The starting design is a nanobody (VHH) of 118 residues, modelled against a bacterial CRM domain-containing protein, with all three CDR loops resting on target helices and the loops beside them.

Target sequence: MKNKLSNIKKKALRKKAYSLKPIVMIGQKGLTETVIAEIDSALNIHELIKIRIRGSDKDERIKQCSQIEQQLNADIVHQIGFITVLYRPAPS

Starting design: EVQLVESGGGLVQPGGSLRLSCAASGFTFSNYIMSWVRQAPGKGLEWIGRITGSGYIIYNPSLKSLVTISRDNSKNTLYLQMNSLRAEDTATYYCAREKNLSTSLSYWGQGTTVTVSS

Backbone model:
């Protein structure tokens, strides 16, 4: 079971993420095995990352974020436009 | 051609341990999320757990204390360590590759049989 982030934790993570640069981009091909592997590796190394999603519309971006949450057991901390902040701490 | 070949099954006494292996070929192993699944005689499939390419693991909570999943991407091999085995752990154990963009399983091995007998 995935625990919900507290509002205090989420706010702290959002502040920490402010200066981060996107390190993974989801391009025209969408969520490929290679892209999922890149996000997974980045989360394993950094726990908190910023990604850029170049989806063709808002619905596609929402779907891709949901897939990332489900497949990688990650939390969305913040989402503005094409930028999404993801969090996945080391397993407890 | 995608191939998954399980090995390491056999007869084990209650309380014993086994390590199962799954040799993968025909795809970029490190890019894929892999799962272990088992099926006891006359029962349905039971998901054991999954491991991402980077080693992030999610277990079935009811089995977490009994199993450890690991992988060695340099050897294209997935592992299942089982400890404190009980008669109810008798099953055929399968490794499987998750389908793209879902948690569905698309490629399966033939399975290896573990029998726990007192």
């Amino acid at each position: 079971m995935k625990n919900k982030l507290s509002n205090i934790k989420k706010k702290a993570l959002r502040k920490k993420a402010y200066s981060l640069k996107p390190i993974v981009m989801i391009g025209q091909k969408g969520l490929t095995e290679t892209v999922i592997a890149e996000i997974d590796s980045a989360l394993n190394i950094h726990e908190l990352i910023k990604i850029r999603i170049r989806g063709s519309d808002k619905d596609e971006r929402i779907k891709q974020c949901s897939q990332i949450e489900q497949q990688l057991n990650a939390d969305i901390v913040h989402q503005i436009g094409f930028i999404t902040v993801l969090y996945r701490p080391a397993p407890s | 051609e995608v191939q998954l070949v399980e090995s390491g099954g056999g007869l084990v006494q209650p309380g014993g341990s086994l390590r199962l292996s799954c040799a993968a070929s025909g795809f970029t192993f490190s890019n894929y999320i892999m799962s272990w699944v088992r099926q006891a005689p006359g029962k349905g499939l039971e998901w054991i757990g999954r491991i991402t390419g980077s080693g992030y693991i999610i277990y079935n909570p009811s089995l977490k204390s009994l199993v450890t999943i690991s992988r060695d991407n340099s050897k294209n091999t997935l592992y299942l360590q089982m400890n404190s085995l009980r008669a109810e752990d008798t099953a055929t154990y399968y490794c499987a590759r998750e389908k793209n963009l879902s948690t569905s399983l698309s490629y399966w091995g033939q399975g290896t049989t573990v029998t726990v007998s007192s």

Residues are numbered sequentially along each chain, without an antibody numbering scheme. The binder's Tyr32 and Asn100 hydrogen-bond to target Glu33, while its Thr52, Gly53 and Ser54 gather around target Asp40. Its Ile33, Arg50 and Ser102 meet target Gln71, and its Tyr56, Ile58 and Leu101 lie against target loops. All structures and binding outcomes here are computational estimates, with no measurement behind them.

## Mutant 1: S102P

S102P is predicted to weaken binding greatly relative to the starting design. In CDR3, the backbone of Ser102 hydrogen-bonds to target Gln71, but the proline mutant cannot be placed reliably on the target. Proline lacks an amide hydrogen and restricts the backbone, either of which could disrupt that bond.

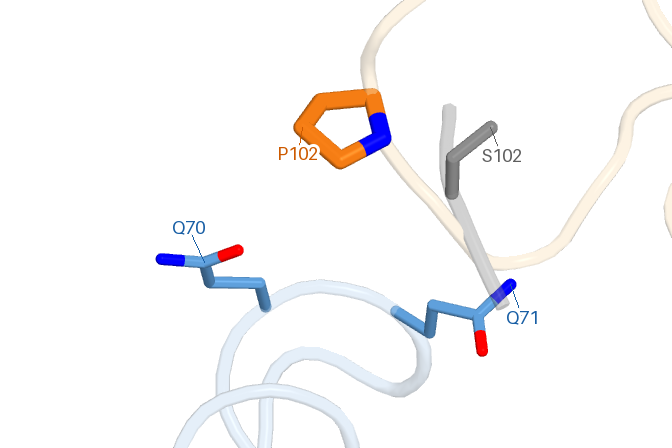
S102P overlaid on the earlier pose near target Gln70 and Gln71, with the old side chain gray, the new one orange and target residues blue. These views use one predicted model apiece and draw its polar contacts as dashes; the text follows the consensus of the predictions, so the two can differ.

## Mutant 2: Y56D

Y56D brings a large predicted loss. Tyr56 in CDR2 lies against target Asn73, Arg88 and Pro91 and hydrogen-bonds to Asn73. The mutant has no dependable pose, so the reason is an inference: aspartate is probably too small and polar to replace the ring, even with an arginine nearby.

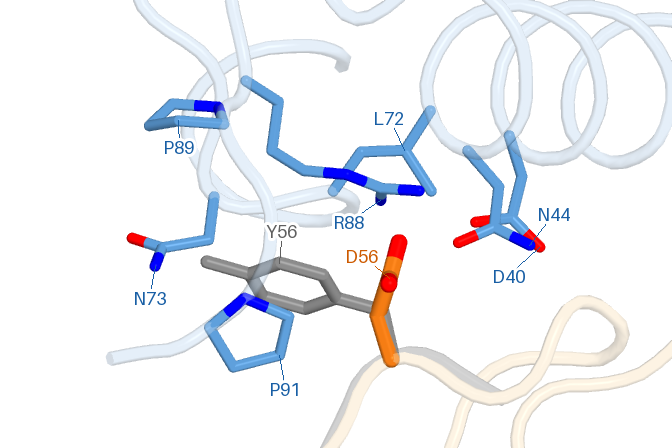
Y56D overlaid on the earlier pose, with target Asn73, Arg88 and Pro91.

## Mutant 3: T52K

Predicted affinity is much lower with T52K. Thr52 in CDR2 touches target Asp40 and hydrogen-bonds to it, whereas lysine leaves the docking uncertain. A positive charge looks attractive beside aspartate, but this long side chain may not fit where a short one already reaches.

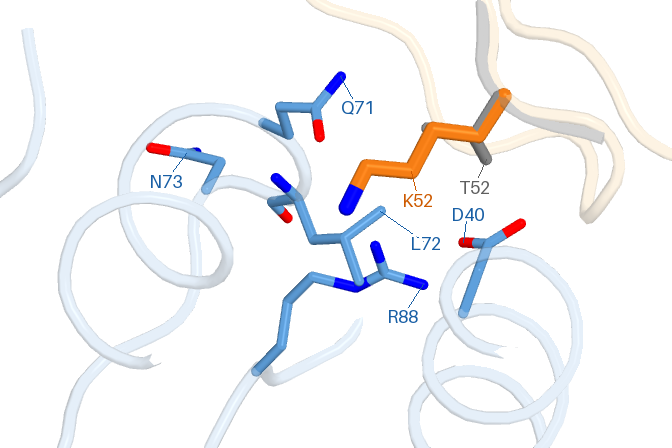
T52K superimposed on the earlier pose, near target Asp40, Leu72 and Asn73.

## Mutant 4: Y56L

Y56L is predicted to be very harmful. It removes the ring that covers target Asn73, Arg88 and Pro91, and no convincing complex emerges. Together with Y56D, this suggests that neither hydrophobicity nor negative charge can stand in for tyrosine's reach and flat face.

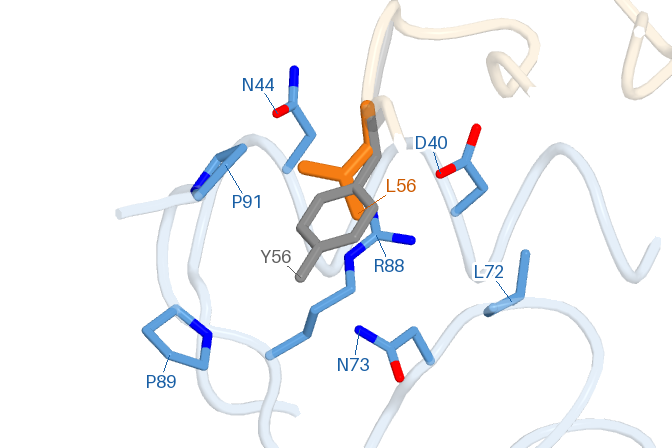
Y56L laid onto the earlier pose, beside target Asn73, Arg88 and Pro91.

## Mutant 5: L101Y

L101Y is predicted to be strongly deleterious. Leu101 in CDR3 makes a hydrophobic contact with target Leu31, and with tyrosine the binder's placement becomes unclear. The longer, more rigid side chain may suit this surface poorly. The starting design remains the running best.

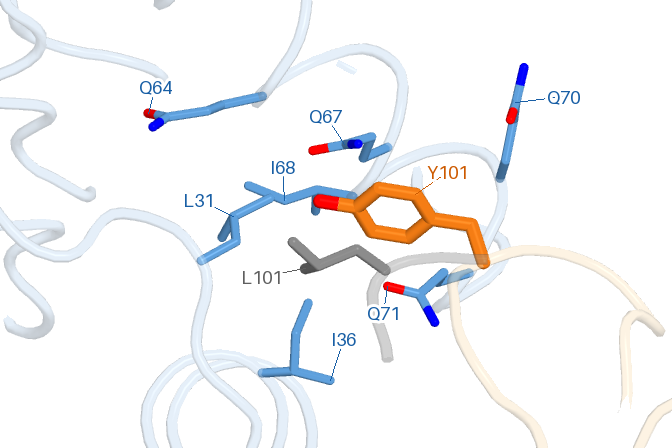
L101Y overlaid on the earlier pose, among target Leu31, Ile36, Gln67 and Gln71.

## Mutant 6: N100L

N100L gives a predicted gain and becomes the running best. This CDR3 position gives up its hydrogen bond to target Glu33, but leucine still rests against that residue and also reaches target Ile36. Elsewhere, binder Asn31 now hydrogen-bonds to Glu33 and touches target Ala37, and binder Arg50 bonds to target Asn73. The benefit may therefore come from a wider settling of the interface.

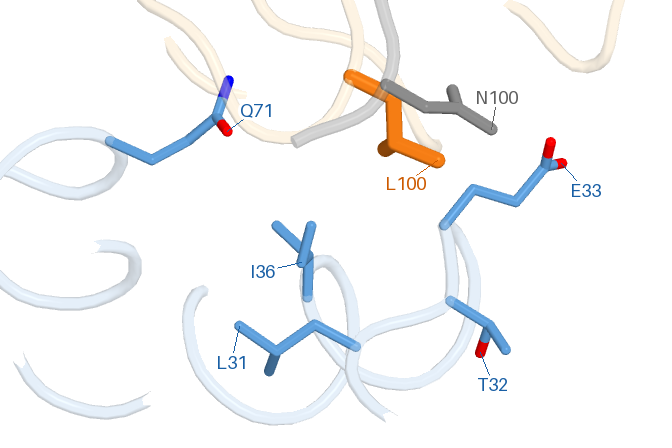
N100L with target Leu31, Glu33 and Ile36.

## Mutant 7: N31H

Added to N100L, N31H is predicted to strengthen binding and is carried forward. In CDR1, histidine keeps asparagine's hydrogen bond to target Glu33 and its contacts with Glu33 and Ala37, while binder Leu101 gains contact with target Ile36. The ring may fit the helix surface better, although the unchanged partners at position 31 do not establish this.

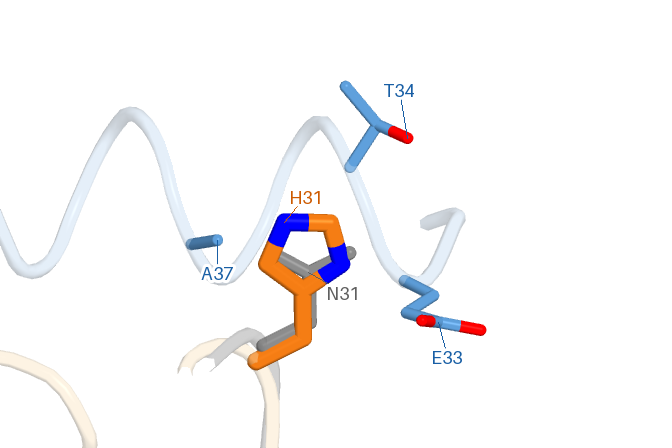
N31H beside target Glu33, Thr34 and Ala37.

## Mutant 8: S54A

S54A is predicted to be neutral, so the running best keeps serine. Its hydroxyl hydrogen-bonds to target Asp40 and Arg88. Alanine loses those bonds but still touches target Asp40 and Asn44, keeps the backbone bond to Asp40 and adds one to Asn44. This part of CDR2 seems to rely more on its backbone than on the hydroxyl.

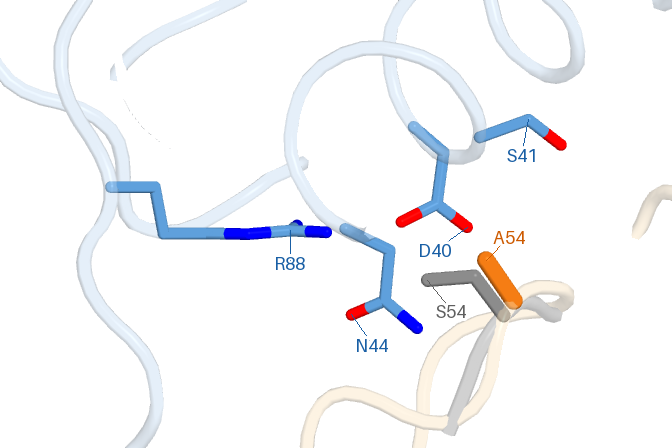
S54A with target Asp40, Asn44 and Arg88.

## Mutant 9: S106D

Predicted affinity is higher with S106D, which joins N31H and N100L in the running best. Neither serine nor aspartate at this CDR3 position makes a lasting contact with the target, and binder Leu100 loses its contact with target Ile36. The contacts do not explain the gain, though an effect on loop shape or overall charge is possible.

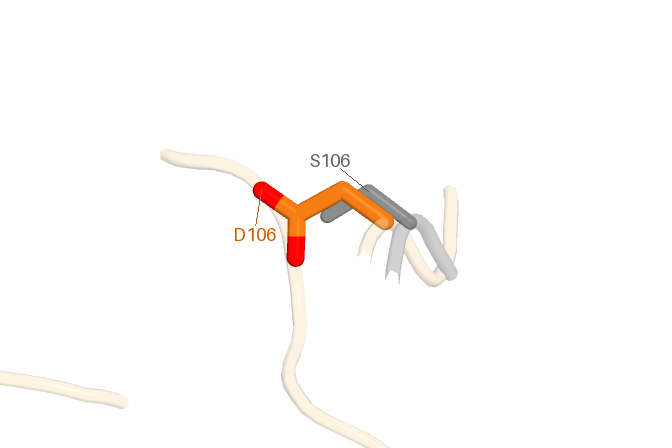
S106D, with no target residue near enough to be drawn.

## Mutant 10: L101Y

On this new background, L101Y produces a large predicted loss. Leu101 now nestles against target Leu31, Ile36 and Gln67. Tyrosine retains the Leu31 contact and the backbone bond to target Gln71, and adds a hydrogen bond to the backbone of Leu31, but loses Ile36 and Gln67. The extra polar bond apparently cannot repay the loss of leucine's close fit.

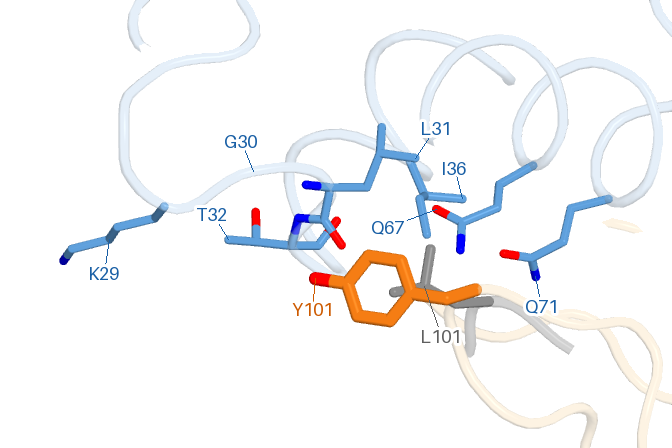
L101Y among target Leu31, Ile36, Gln67 and Gln71.

## Mutant 11: T52K

T52K, made in the running best, is predicted to weaken binding sharply. Threonine still hydrogen-bonds to target Asp40, and lysine again yields no trustworthy pose. The substitutions in the other loops do not seem to ease the demands on this position.

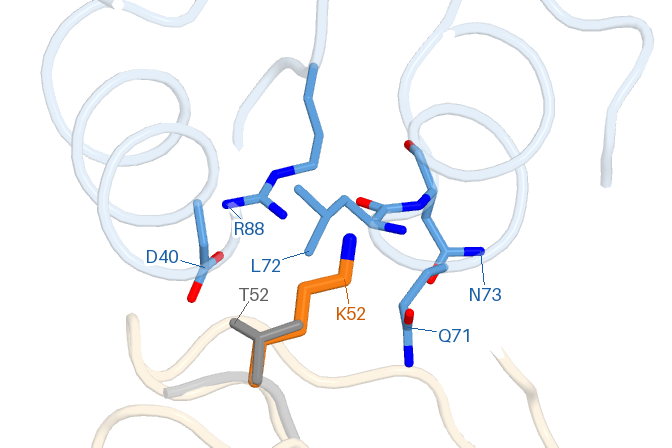
T52K laid onto the earlier pose, with target Asp40, Gln71 and Arg88.

## Mutant 12: T52V

T52V is predicted to be highly deleterious. Valine is nearly threonine's shape, with a methyl in place of the hydroxyl, and it touches target Asp40 without hydrogen-bonding to it. Two other bonds present in the running best also disappear, from the backbone of binder Ser54 to target Asn44 and from binder Glu98 to target Gln71. Read alongside T52K, this suggests that the site needs both a compact side chain and a hydrogen-bond donor.

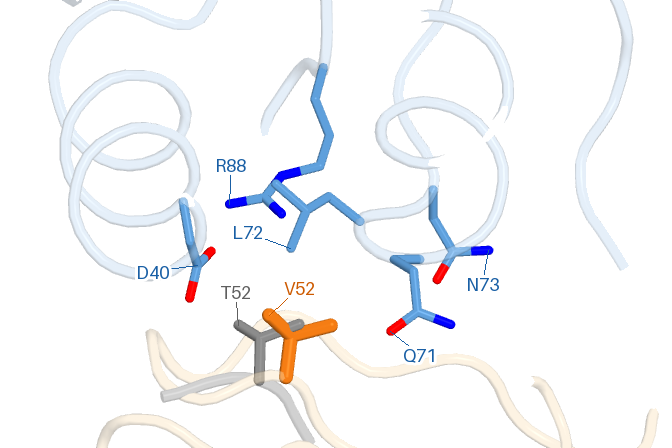
T52V near target Asp40, Gln71 and Asn73.

## Mutant 13: Y56D

With Y56D, predicted affinity falls far below that of the running best, and the modelled binder finds no settled position. Here Tyr56 lies against target Asn73, Arg88 and Pro91 without its earlier hydrogen bond. That points to ring packing as the likelier source of its value.

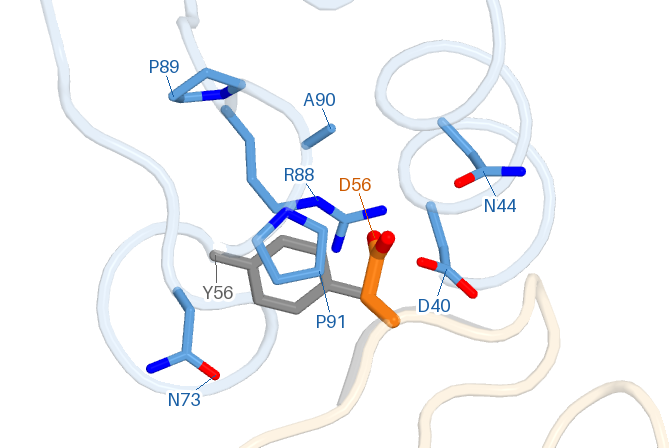
Y56D superimposed on the earlier pose, near target Asn73, Arg88 and Pro91.

## Mutant 14: H31K

A large predicted loss follows from H31K. Lysine still touches target Glu33 and Ala37, but hydrogen-bonds to target Thr34 instead of Glu33. Binder Leu100 regains target Ile36, while binder Tyr56 loses target Asn73. Both asparagine and histidine bond to Glu33, so a donor of suitable length may matter more than an opposite charge.

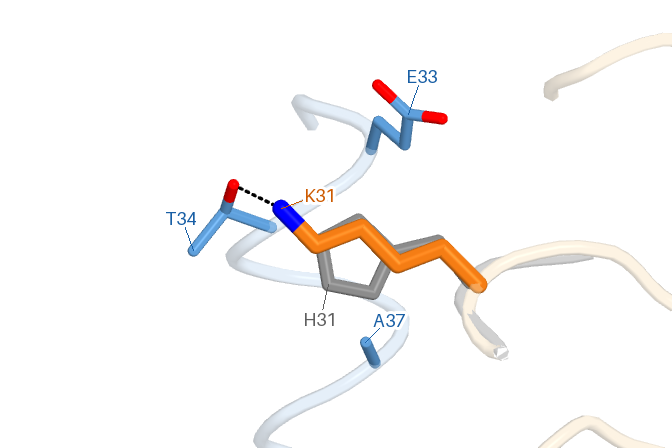
H31K beside target Glu33, Thr34 and Ala37.

## Mutant 15: Y32F

Y32F is predicted to be harmless but offers no clear advantage, and tyrosine stays. Phenylalanine preserves this CDR1 ring's contact with target Glu33 while giving up the hydrogen bond. The hydroxyl appears dispensable, perhaps because binder His31 also bonds to that glutamate.

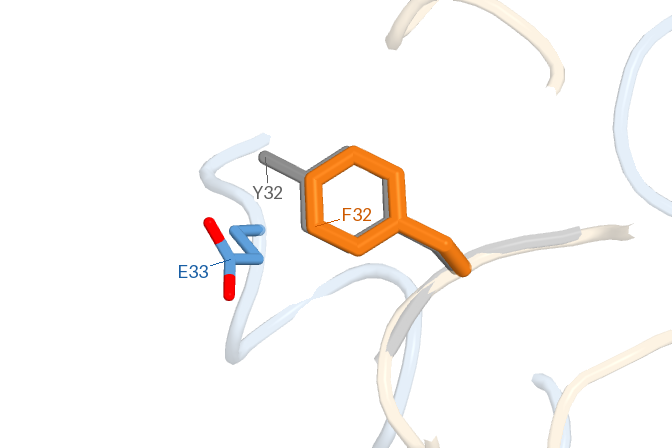
Y32F against target Glu33.

## Mutant 16: I58L

I58L leaves predicted affinity about the same and is not carried forward. Ile58 in CDR2 rests against target Asn73, which leucine only grazes. That contact probably contributes little.

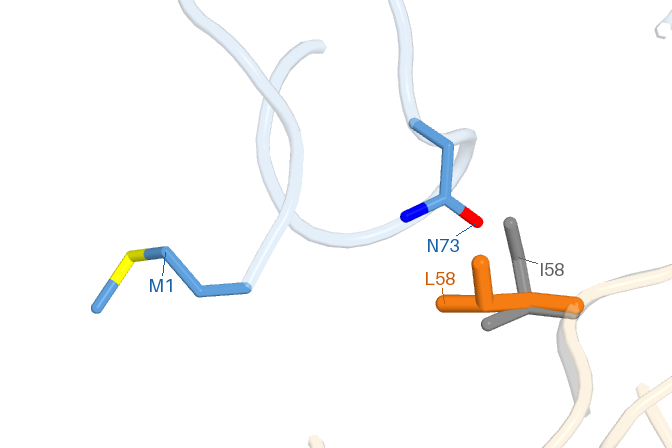
I58L with target Met1 and Asn73.

## The overall best and what the target favors

The best design in the series is mutant 9, which carries N31H, N100L and S106D. Its predicted binding is far stronger than that of the starting design, and its interface is modelled with confidence.

Final design: EVQLVESGGGLVQPGGSLRLSCAASGFTFSHYIMSWVRQAPGKGLEWIGRITGSGYIIYNPSLKSLVTISRDNSKNTLYLQMNSLRAEDTATYYCAREKLLSTSLDYWGQGTTVTVSS

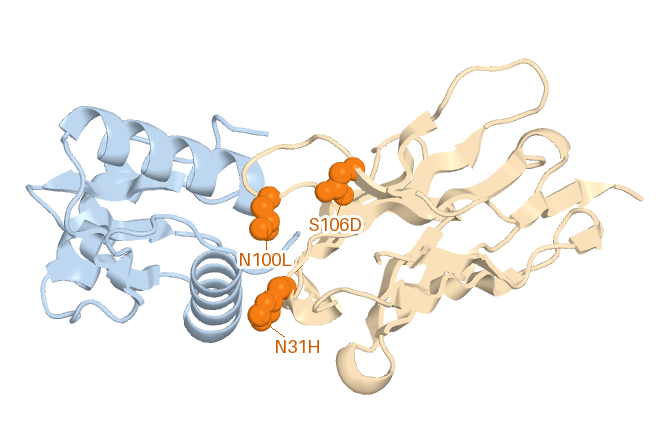
The whole final complex, with the target pale blue, the binder pale orange and the side chains changed by N31H, N100L and S106D as orange spheres.

The predictions favor an interface carried by a short hydroxyl side chain at binder position 52 for target Asp40, a broad aromatic ring at 56 across target Asn73, Arg88 and Pro91, and a branched aliphatic side chain at 101 against target Leu31, Ile36 and Gln67. They also favor a CDR3 backbone that can hydrogen-bond to target Gln71 at positions 101 and 102. Around target Glu33, they prefer histidine at binder position 31 and leucine at 100. Aspartate at 106 is favored too, for no reason visible in the contacts.

There is more freedom at binder positions 32, 54 and 58, where phenylalanine, alanine and leucine, respectively, are each tolerated on their own. The predictions argue against proline at 102, tyrosine at 101, leucine or aspartate at 56, valine at 52, and lysine at 31 or 52. At the charged target residues probed here, they favor a well-fitted ring or a well-placed hydrogen bond over simply supplying the opposite charge.